# Designing a nanobody against a CENP-V/GFA domain-containing protein

The target is a CENP-V/GFA domain-containing protein from Xylariomycetidae.

Target sequence: MAKGSCLCQGVEITTSIEPKATVACSCTSCQACSAAPFTINLVYPKDTLEITKGKEHVKIFKERADSGNDVFRHFCDTCGNAIYTQTVDGTFFVKAPVMKGLHNDPVMHIFTRNLPAWAEDVKTGDRKKDGASS

Starting nanobody, numbered sequentially along the chain: QVQLVETGGGSVQAGDSLTLSCAASERSVSFIMIGWYRQVPGKEREPVAALWVLIGLINYADSVEGRFTISRDNAKNTMYLRMSSLKPEDTAVYYCAALSDESSSGGPGYWGQGTQVTVSS

Co-folded model of the target and the binder:
């Protein structure tokens, strides 16, 4: 049983499964909502994630995403923390920092054509090797 | 630029099976998600099945789970919806739809023209 919470901890979510994938998304809505070149999302099938605390504090913004399908952005009305986006098919895209104990390799990156040039090294998941090679 | 073409619709009896196909006109486009939606006249379009391609995640609407199966033939760039144990309430126009990383923001994704499925009791 994995658990996540918003910044103020007034909203909690739980799931009994591991995420199916970790997805970095650089669509323009994700960039706007995060004030960053991409969001990091843990992807869960429909009906596999519950709001177990503070459901009355979860607000939903219905938005047309780059896909042309509506998406439903769930956030805490107290602290403003984005929690997850749900697509019309029911898939959850949970904002990865919301989930405790997160470890997520590898990362798939979508909508990379919207990455600014300065962020392109990040999209590959490349890491600089420590200066001490063996 | 990408066109989606549905085939396989038709009229059948309750309990029958039917397989819909969705072919993309251009193989070079990478799809992130491909799905099936349906619409009954006078009602909103509803999701039936979705396949998140790179992830391999599949979701079904509760009303079709266990009866419908979505699949993909990567070599043919074609997606299928196998519908078994069909019911009169499955009667609708079925659309395939796709999200690609080339989709523009603020507009609809790629949609097919729709194919009619009619299930008689």
């Amino acid at each position: 049983m994995a658990k996540g919470s918003c910044l103020c901890q007034g909203v909690e979510i739980t799931t009994s499964i591991e995420p199916k994938a970790t997805v970095a998304c650089s669509c323009t809505s994700c960039q706007a909502c995060s004030a960053a070149p991409f969001t990091i999302n843990l992807v869960y099938p429909k009906d596999t994630l519950e709001i177990t605390k503070g459901k009355e504090h979860v607000k939903i913004f219905k938005e047309r995403a780059d896909s042309g399908n509506d998406v439903f952005r769930h956030f805490c009305d107290t602290c403003g923390n984005a929690i997850y986006t749900q697509t019309v098919d029911g898939t959850f895209f949970v904002k990865a920092p919301v989930m405790k104990g997160l470890h997520n390799d590898p990362v798939m990156h979508i909508f990379t054509r919207n990455l600014p040039a300065w962020a392109e090294d990040v999209k590959t998941g490349d890491r600089k090797k420590d200066g001490a090679s063996s | 630029q990408v066109q989606l073409v549905e085939t396989g619709g038709g009229s059948v009896q309750a309990g029958d099976s039917l397989t819909l196909s969705c072919a993309a006109s251009e193989r070079s486009v990478s799809f992130i998600m491909i799905g099936w939606y349906r619409q009954v006249p006078g009602k909103e379009r509803e999701p039936v099945a979705a396949l998140w391609v790179l992830i391999g995640l599949i979701n079904y609407a509760d009303s079709v789970e266990g009866r419908f199966t979505i699949s993909r033939d990567n070599a043919k760039n074609t997606m299928y919806l196998r519908m078994s144990s069909l019911k009169p309430e499955d009667t609708a126009v079925y659309y395939c739809a796709a999200l690609s990383d080339e989709s523009s923001s603020g507009g609809p994704g790629y949609w097919g023209q729709g194919t009619q499925v009619t299930v008689s009791s």

Every structure and binding effect here is computed, not measured.

## CDR3 near target Phe111

The first mutant is Asp101Glu, in the binder's CDR3, where the aspartate only grazes target Phe111 and Arg113. Predicted binding is roughly preserved, so the starting design remains the baseline. Glu101 rests against target Ile110 and hydrogen-bonds to the Phe111 backbone, but binder Leu99 loses its packing with Phe111. The gains and the loss may cancel.

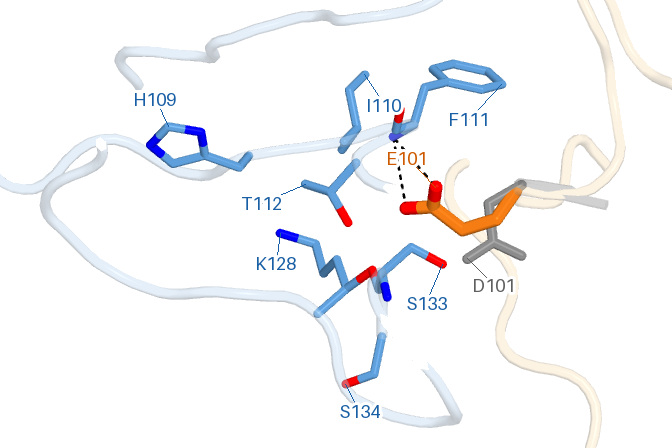
Asp101Glu near target Ile110, Phe111 and Thr112, with the old side chain gray, the new one orange and target residues blue. These views use one predicted model apiece and draw its polar contacts as dashes; some don't hold up in repeat predictions, and the text doesn't count them.

Ser105Gly removes a CDR3 side chain with no consistent target contact. The change is computed to be about affinity-neutral and is not kept. Glycine only brushes target Phe111, and the serine probably contributes little.

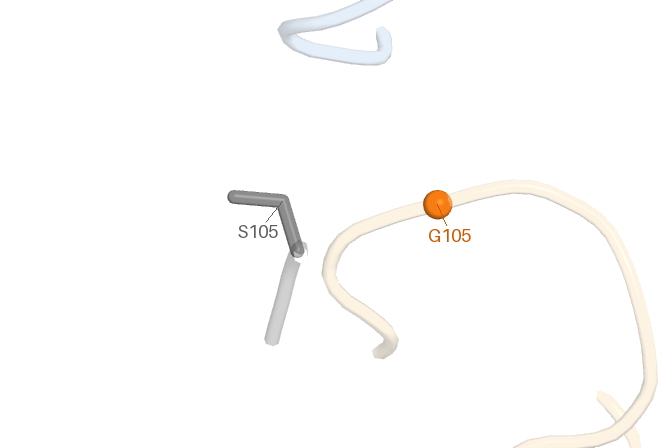
Ser105Gly, with the old binder laid onto the new pose and no target residue close enough to draw.

## CDR2 and the target surface facing it

Leu57Gln/Gly107Pro/Pro108Tyr replaces a CDR2 leucine lying against target Pro45 and Thr91, plus two CDR3 residues that skim the target loop around Ser67. It is predicted to be strongly detrimental to binding. No reliable complex emerges. Lost hydrophobic contact or a reshaped CDR3 could be responsible.

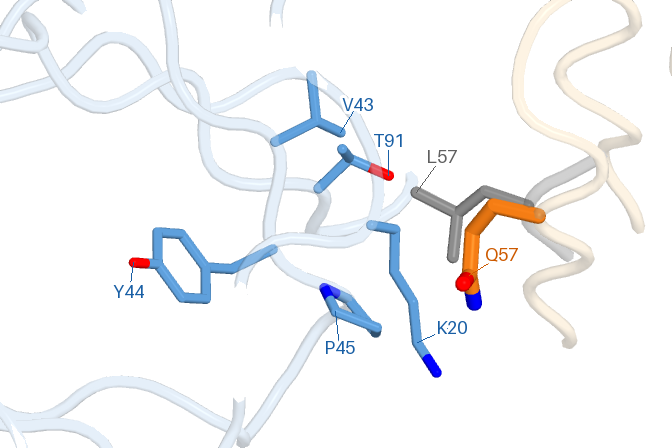
Leu57Gln with target Lys20, Val43, Pro45 and Thr91.

Asn59Thr alters a CDR2 residue that sits against target Lys46 and hydrogen-bonds to its backbone, as well as to Asp89 and Thr91. Predicted binding is severely impaired, and the binder cannot be placed with confidence. Threonine is polar too, but its short, branched side chain probably cannot bridge these partners as the amide does.

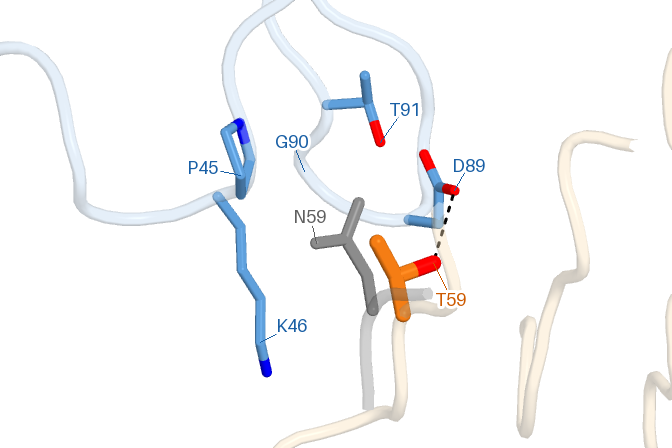
Asn59Thr with target Lys46, Asp89 and Thr91.

Asn59Ala/Ala98Tyr/Ser105Asn changes the same asparagine and two CDR3 residues without steady contacts. The computed result is a large drop in affinity, with no dependable pose. Alanine's side chain cannot hydrogen-bond, a plausible cause, although the other replacements may contribute.

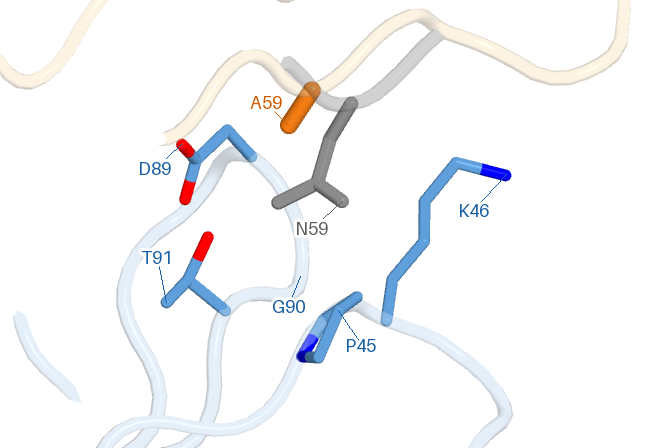
Asn59Ala with target Lys46, Asp89 and Thr91.

Ala50Lys/Asn59Lys/Ser103Gln again replaces Asn59, along with Ala50, which nestles against target Asp89, and Ser103, which grazes Phe111. This is predicted to be very harmful to binding, and the docking becomes uncertain. Lysine might seem a natural partner for Asp89, but there may be too little room, and target Lys46 could repel it.

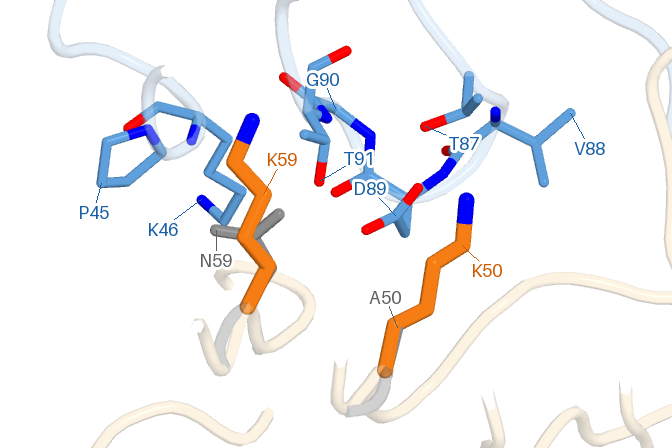
Asn59Lys and Ala50Lys laid onto the earlier pose, near target Lys46, Val88, Asp89 and Thr91.

Asn59Arg/Leu99Lys/Pro108Trp alters the asparagine bridge, the leucine against target Phe111 and the proline near Ser67. Modelled binding is greatly weakened, leaving no trustworthy contacts to inspect. Arginine may be too long for the bridge, though the three effects cannot be separated.

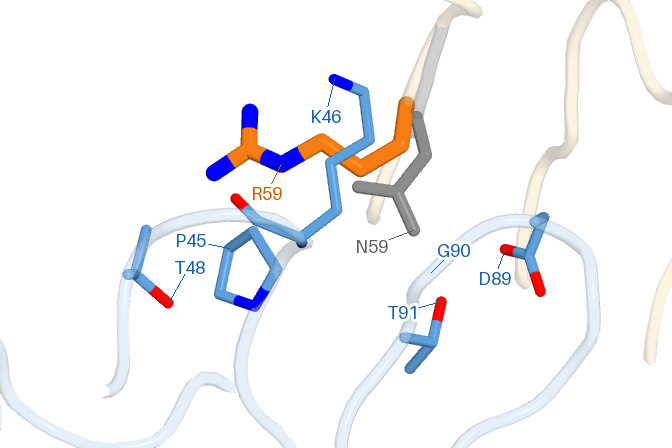
Asn59Arg laid onto the earlier pose, near target Lys46, Asp89 and Thr91.

Asn59Glu, alone, puts an acid between target Lys46 and Asp89. It is a strongly affinity-reducing change in the prediction, with no settled pose. A carboxylate cannot donate hydrogen bonds as the amide does, and it probably repels Asp89.

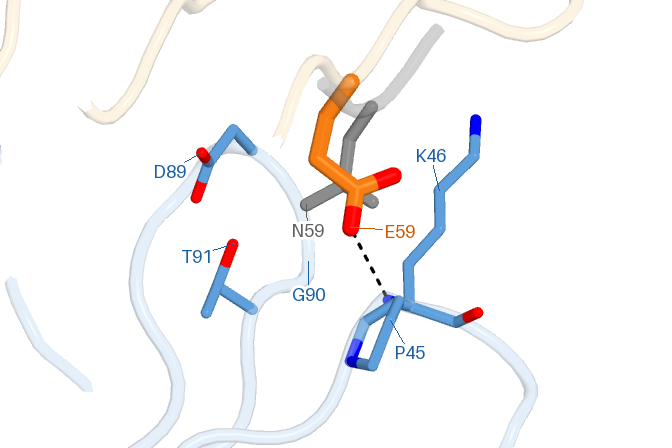
Asn59Glu with target Lys46, Asp89 and Thr91.

Leu57Asp swaps the leucine against target Pro45 and Thr91 for a short acid. It is predicted to be detrimental to binding. The binder adopts a different pose, where Asp57 meets target Ile110 and Phe111, hydrogen-bonds to the Phe111 backbone and forms a salt bridge with Arg113. The original site probably suits a hydrophobic residue, and attractive contacts in a new pose need not repay its loss.

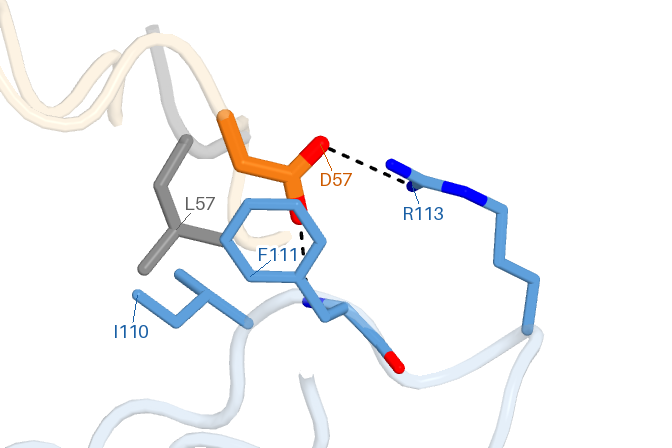
Leu57Asp near target Ile110, Phe111 and Arg113, with the old binder laid onto the new pose.

Leu57Met/Asn59Leu/Ala98Lys changes both of those CDR2 contact residues and the noncontacting Ala98. Computed binding is badly impaired, and no convincing complex forms. Leucine is close to asparagine in shape but nonpolar, so lost hydrogen bonds at 59 are a likely contributor.

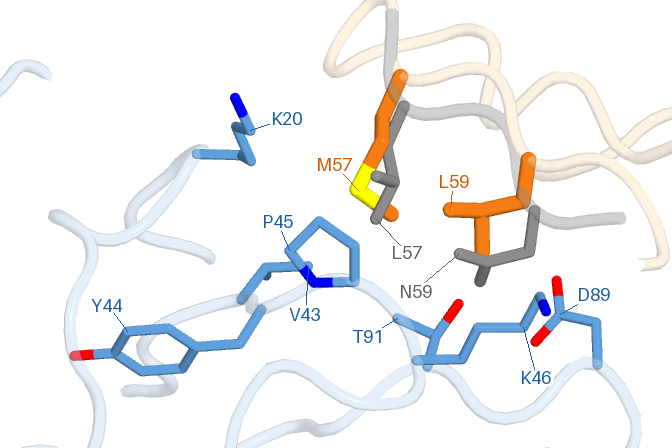
Asn59Leu and Leu57Met with target Pro45, Lys46, Asp89 and Thr91.

Leu54Tyr enlarges a CDR2 residue that just reaches target Met108. The change lowers predicted affinity, so the starting design is still the baseline. Tyrosine lies against target Met108 and Lys128 and hydrogen-bonds to the latter, while binder Ser104 and Trp111 gain hydrogen bonds to the backbones of target Thr28 and Ser67, respectively. These added contacts do not explain the decline.

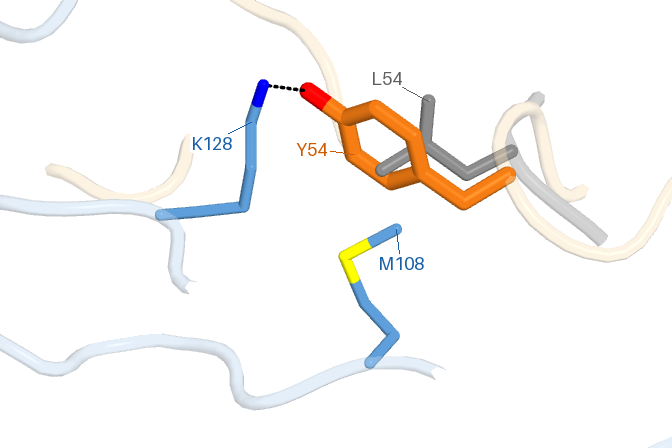
Leu54Tyr with target Met108 and Lys128.

## Along the CDR3 loop

Ser105Ala removes the hydroxyl from the serine that has no steady partner. It is predicted to be essentially neutral for binding and is not carried forward. Alanine touches target Cys27, apparently too small a gain to matter.

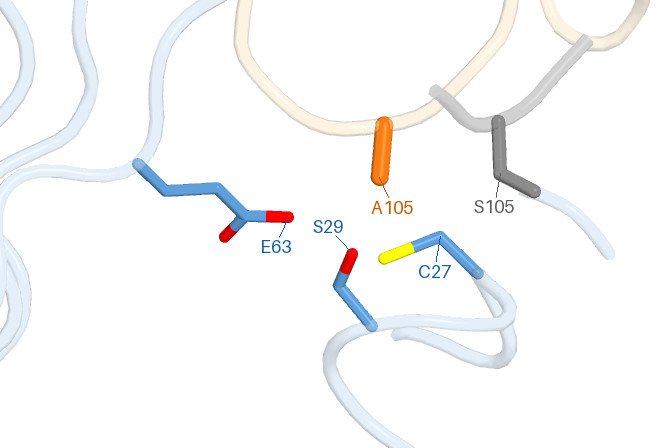
Ser105Ala near target Cys27, Ser29 and Glu63, with the old binder laid onto the new pose.

Asp101Ile puts a hydrophobic side chain where aspartate skims target Phe111 and Arg113. Predicted binding is sharply impaired, with no reliable placement. Since glutamate is tolerated, this position may need charge or polarity, perhaps to stay solvated or maintain the loop's shape.

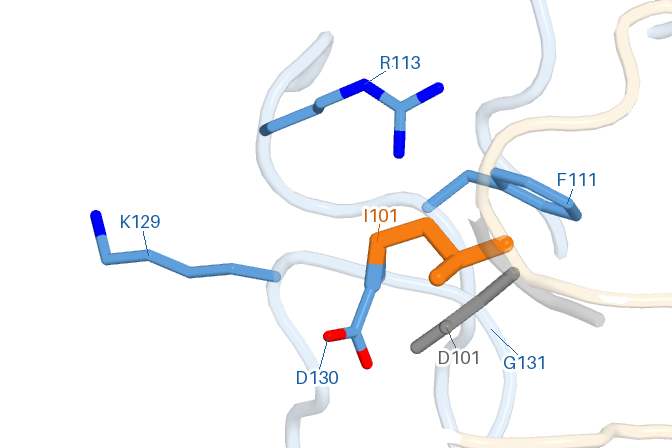
Asp101Ile with target Phe111, Arg113 and Lys129.

Trp52Asp/Leu99Ile/Glu102Tyr replaces a CDR2 tryptophan that contacts target Thr87, Asp89 and Phe93 and hydrogen-bonds to Asp89 and Thr91. In CDR3, Leu99 leans on target Phe111 and Glu102 grazes Arg113. Computed affinity falls steeply, and the pose is unresolved. Trading the indole for an acid beside Asp89 is the likeliest cause, though it is not tested alone.

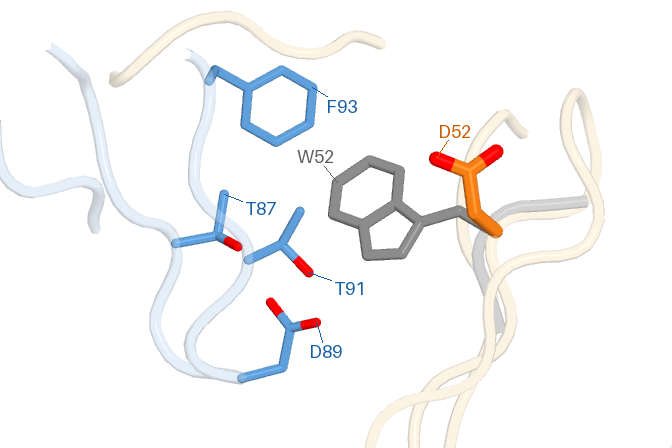
Trp52Asp laid onto the earlier pose, near target Thr87, Asp89, Thr91 and Phe93.

Pro108Glu replaces the proline that lightly touches target Ser67 and Gly68. It is predicted to benefit binding and becomes the baseline. Glu108 itself only brushes Ser67, but hydrogen bonds appear elsewhere: binder Asp101 to the target Phe111 backbone, the binder Glu102 backbone to target Arg113, and binder Ser104 to target Thr28, backbone to backbone. Removing proline's constraint may let CDR3 settle onto the target. The new side chain could matter too, since tyrosine and tryptophan here appear only in combinations that fare badly.

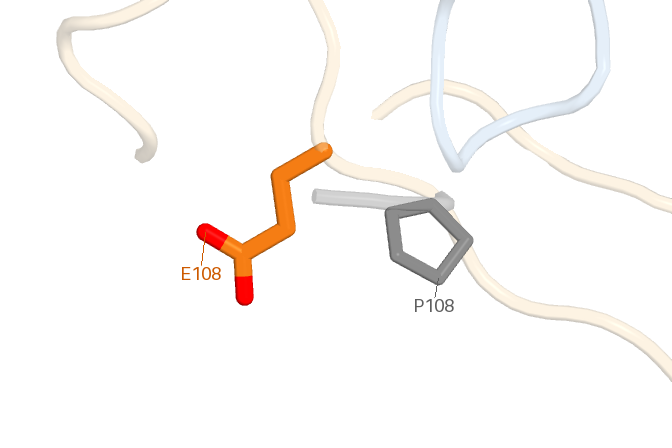
Pro108Glu, with the old binder laid onto the new pose and no target residue close enough to draw.

## Across the three CDRs

On the Pro108Glu baseline, Met33Tyr/Leu54Gly/Gly106Met changes a lightly contacting residue in each CDR. Met33 is near target Asn69, Leu54 near Met108 and Ile110, and Gly106 near Cys27 and Phe111. Predicted binding is improved, and all three replacements join the baseline.

Met106 now fits against target Val71 and Phe111, while Tyr33 only grazes Asp89 and Gly54 has no steady contact. Binder Trp52 shifts its packing from target Asp89 to Thr91, and binder Gly107 loses its hydrogen bond to the Ser67 backbone. The methionine's hydrophobic contact is an appealing explanation, but no mutant isolates it.

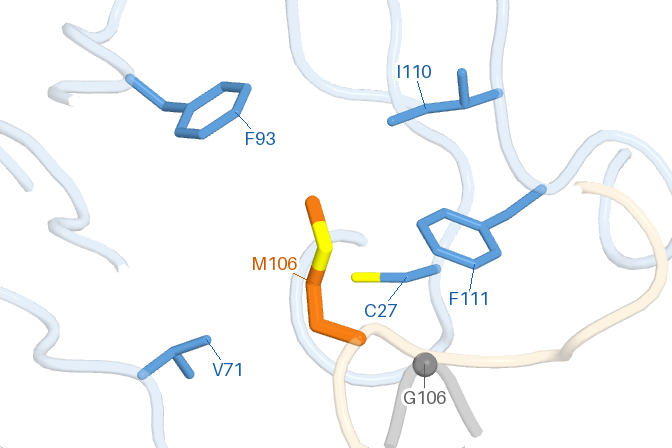
Gly106Met with target Cys27, Val71, Phe93 and Phe111.

Tyr33Phe/Leu57Phe/Leu99Ile alters the tyrosine near target Asp89, the CDR2 leucine now against Lys20 and Pro45, and the CDR3 leucine on Phe111. The combination reduces modelled affinity and is dropped. Phe33 meets target Asn69, Phe57 adds Val43 and Thr91, Ile99 keeps Phe111, and binder Trp52 regains its packing with Asp89. The contacts offer no clear reason for the loss.

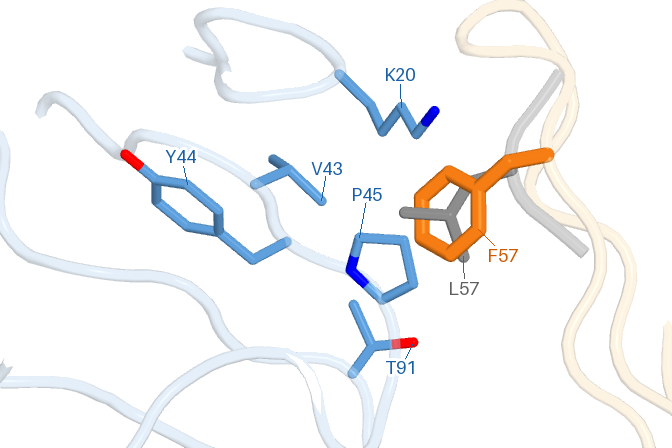
Leu57Phe with target Lys20, Val43, Pro45 and Thr91.

Val53Leu/Asn59His/Asp101Gly changes a CDR2 valine grazing target Met108, the asparagine bridging Lys46, Asp89 and Thr91, and the aspartate bonded to the Phe111 backbone. It is predicted to be detrimental to binding, and the baseline stands. Leu53 remains marginal, while binder Ile55 gains contact with target Val23 and Met108. His59 keeps the hydrogen bonds to Lys46 and Thr91 but not Asp89, and Gly101 loses the bond to Phe111. Either missing bond could contribute.

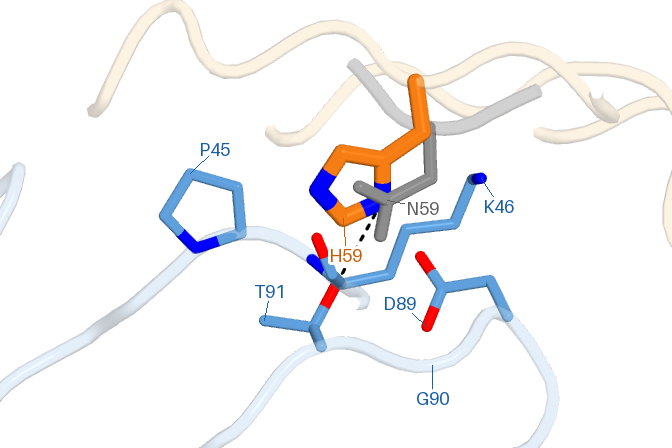
Asn59His with target Pro45, Lys46, Asp89 and Thr91.

## The whole interface

The best design is Met33Tyr/Leu54Gly/Gly106Met/Pro108Glu. Its predicted binding is far better than the starting design's, with moderate confidence in the modelled interface.

Final sequence: QVQLVETGGGSVQAGDSLTLSCAASERSVSFIYIGWYRQVPGKEREPVAALWVGIGLINYADSVEGRFTISRDNAKNTMYLRMSSLKPEDTAVYYCAALSDESSSMGEGYWGQGTQVTVSS

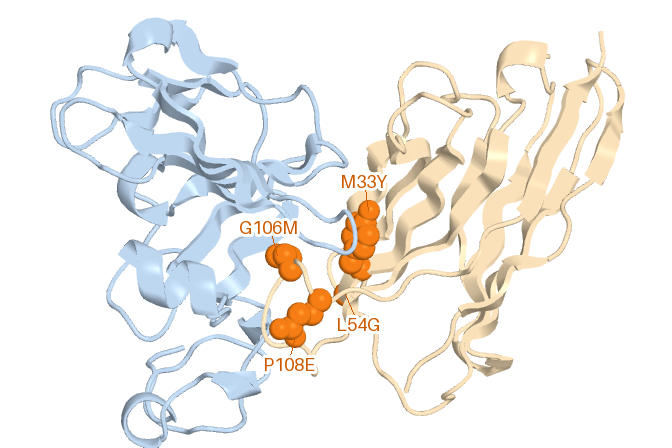
The final complex, with the target pale blue, the binder pale orange and side chains that differ from the start as orange spheres.

In CDR2, the predictions favor Asn59, whose compact amide links target Lys46, Asp89 and Thr91, and the aromatic Trp52 against target Thr87, Thr91 and Phe93. Aliphatic Ile55 and Leu57 cover the target surface around Ala21, Val43 and Pro45, while small Ala50 sits beside Asp89. The binder's framework adds Pro47 against target Val88 and Asp89, and a salt bridge from Asp62 to target Lys46.

Around target Phe111, the predictions favor hydrophobic side chains, here binder Ile32, Leu99 and Met106. They also favor an acid at binder position 101 and glutamate over proline at 108, with the CDR3 backbone hydrogen-bonding to target Thr28, Ser67, Arg113 and Asn114. Binder position 105 tolerates small residues.

The replacements to avoid in the binder are any of those tried at 59, aspartate at 57, isoleucine at 101, tyrosine at 54 and, less certainly, charges at 50 or 52. Extra contacts alone do not ensure better predicted binding.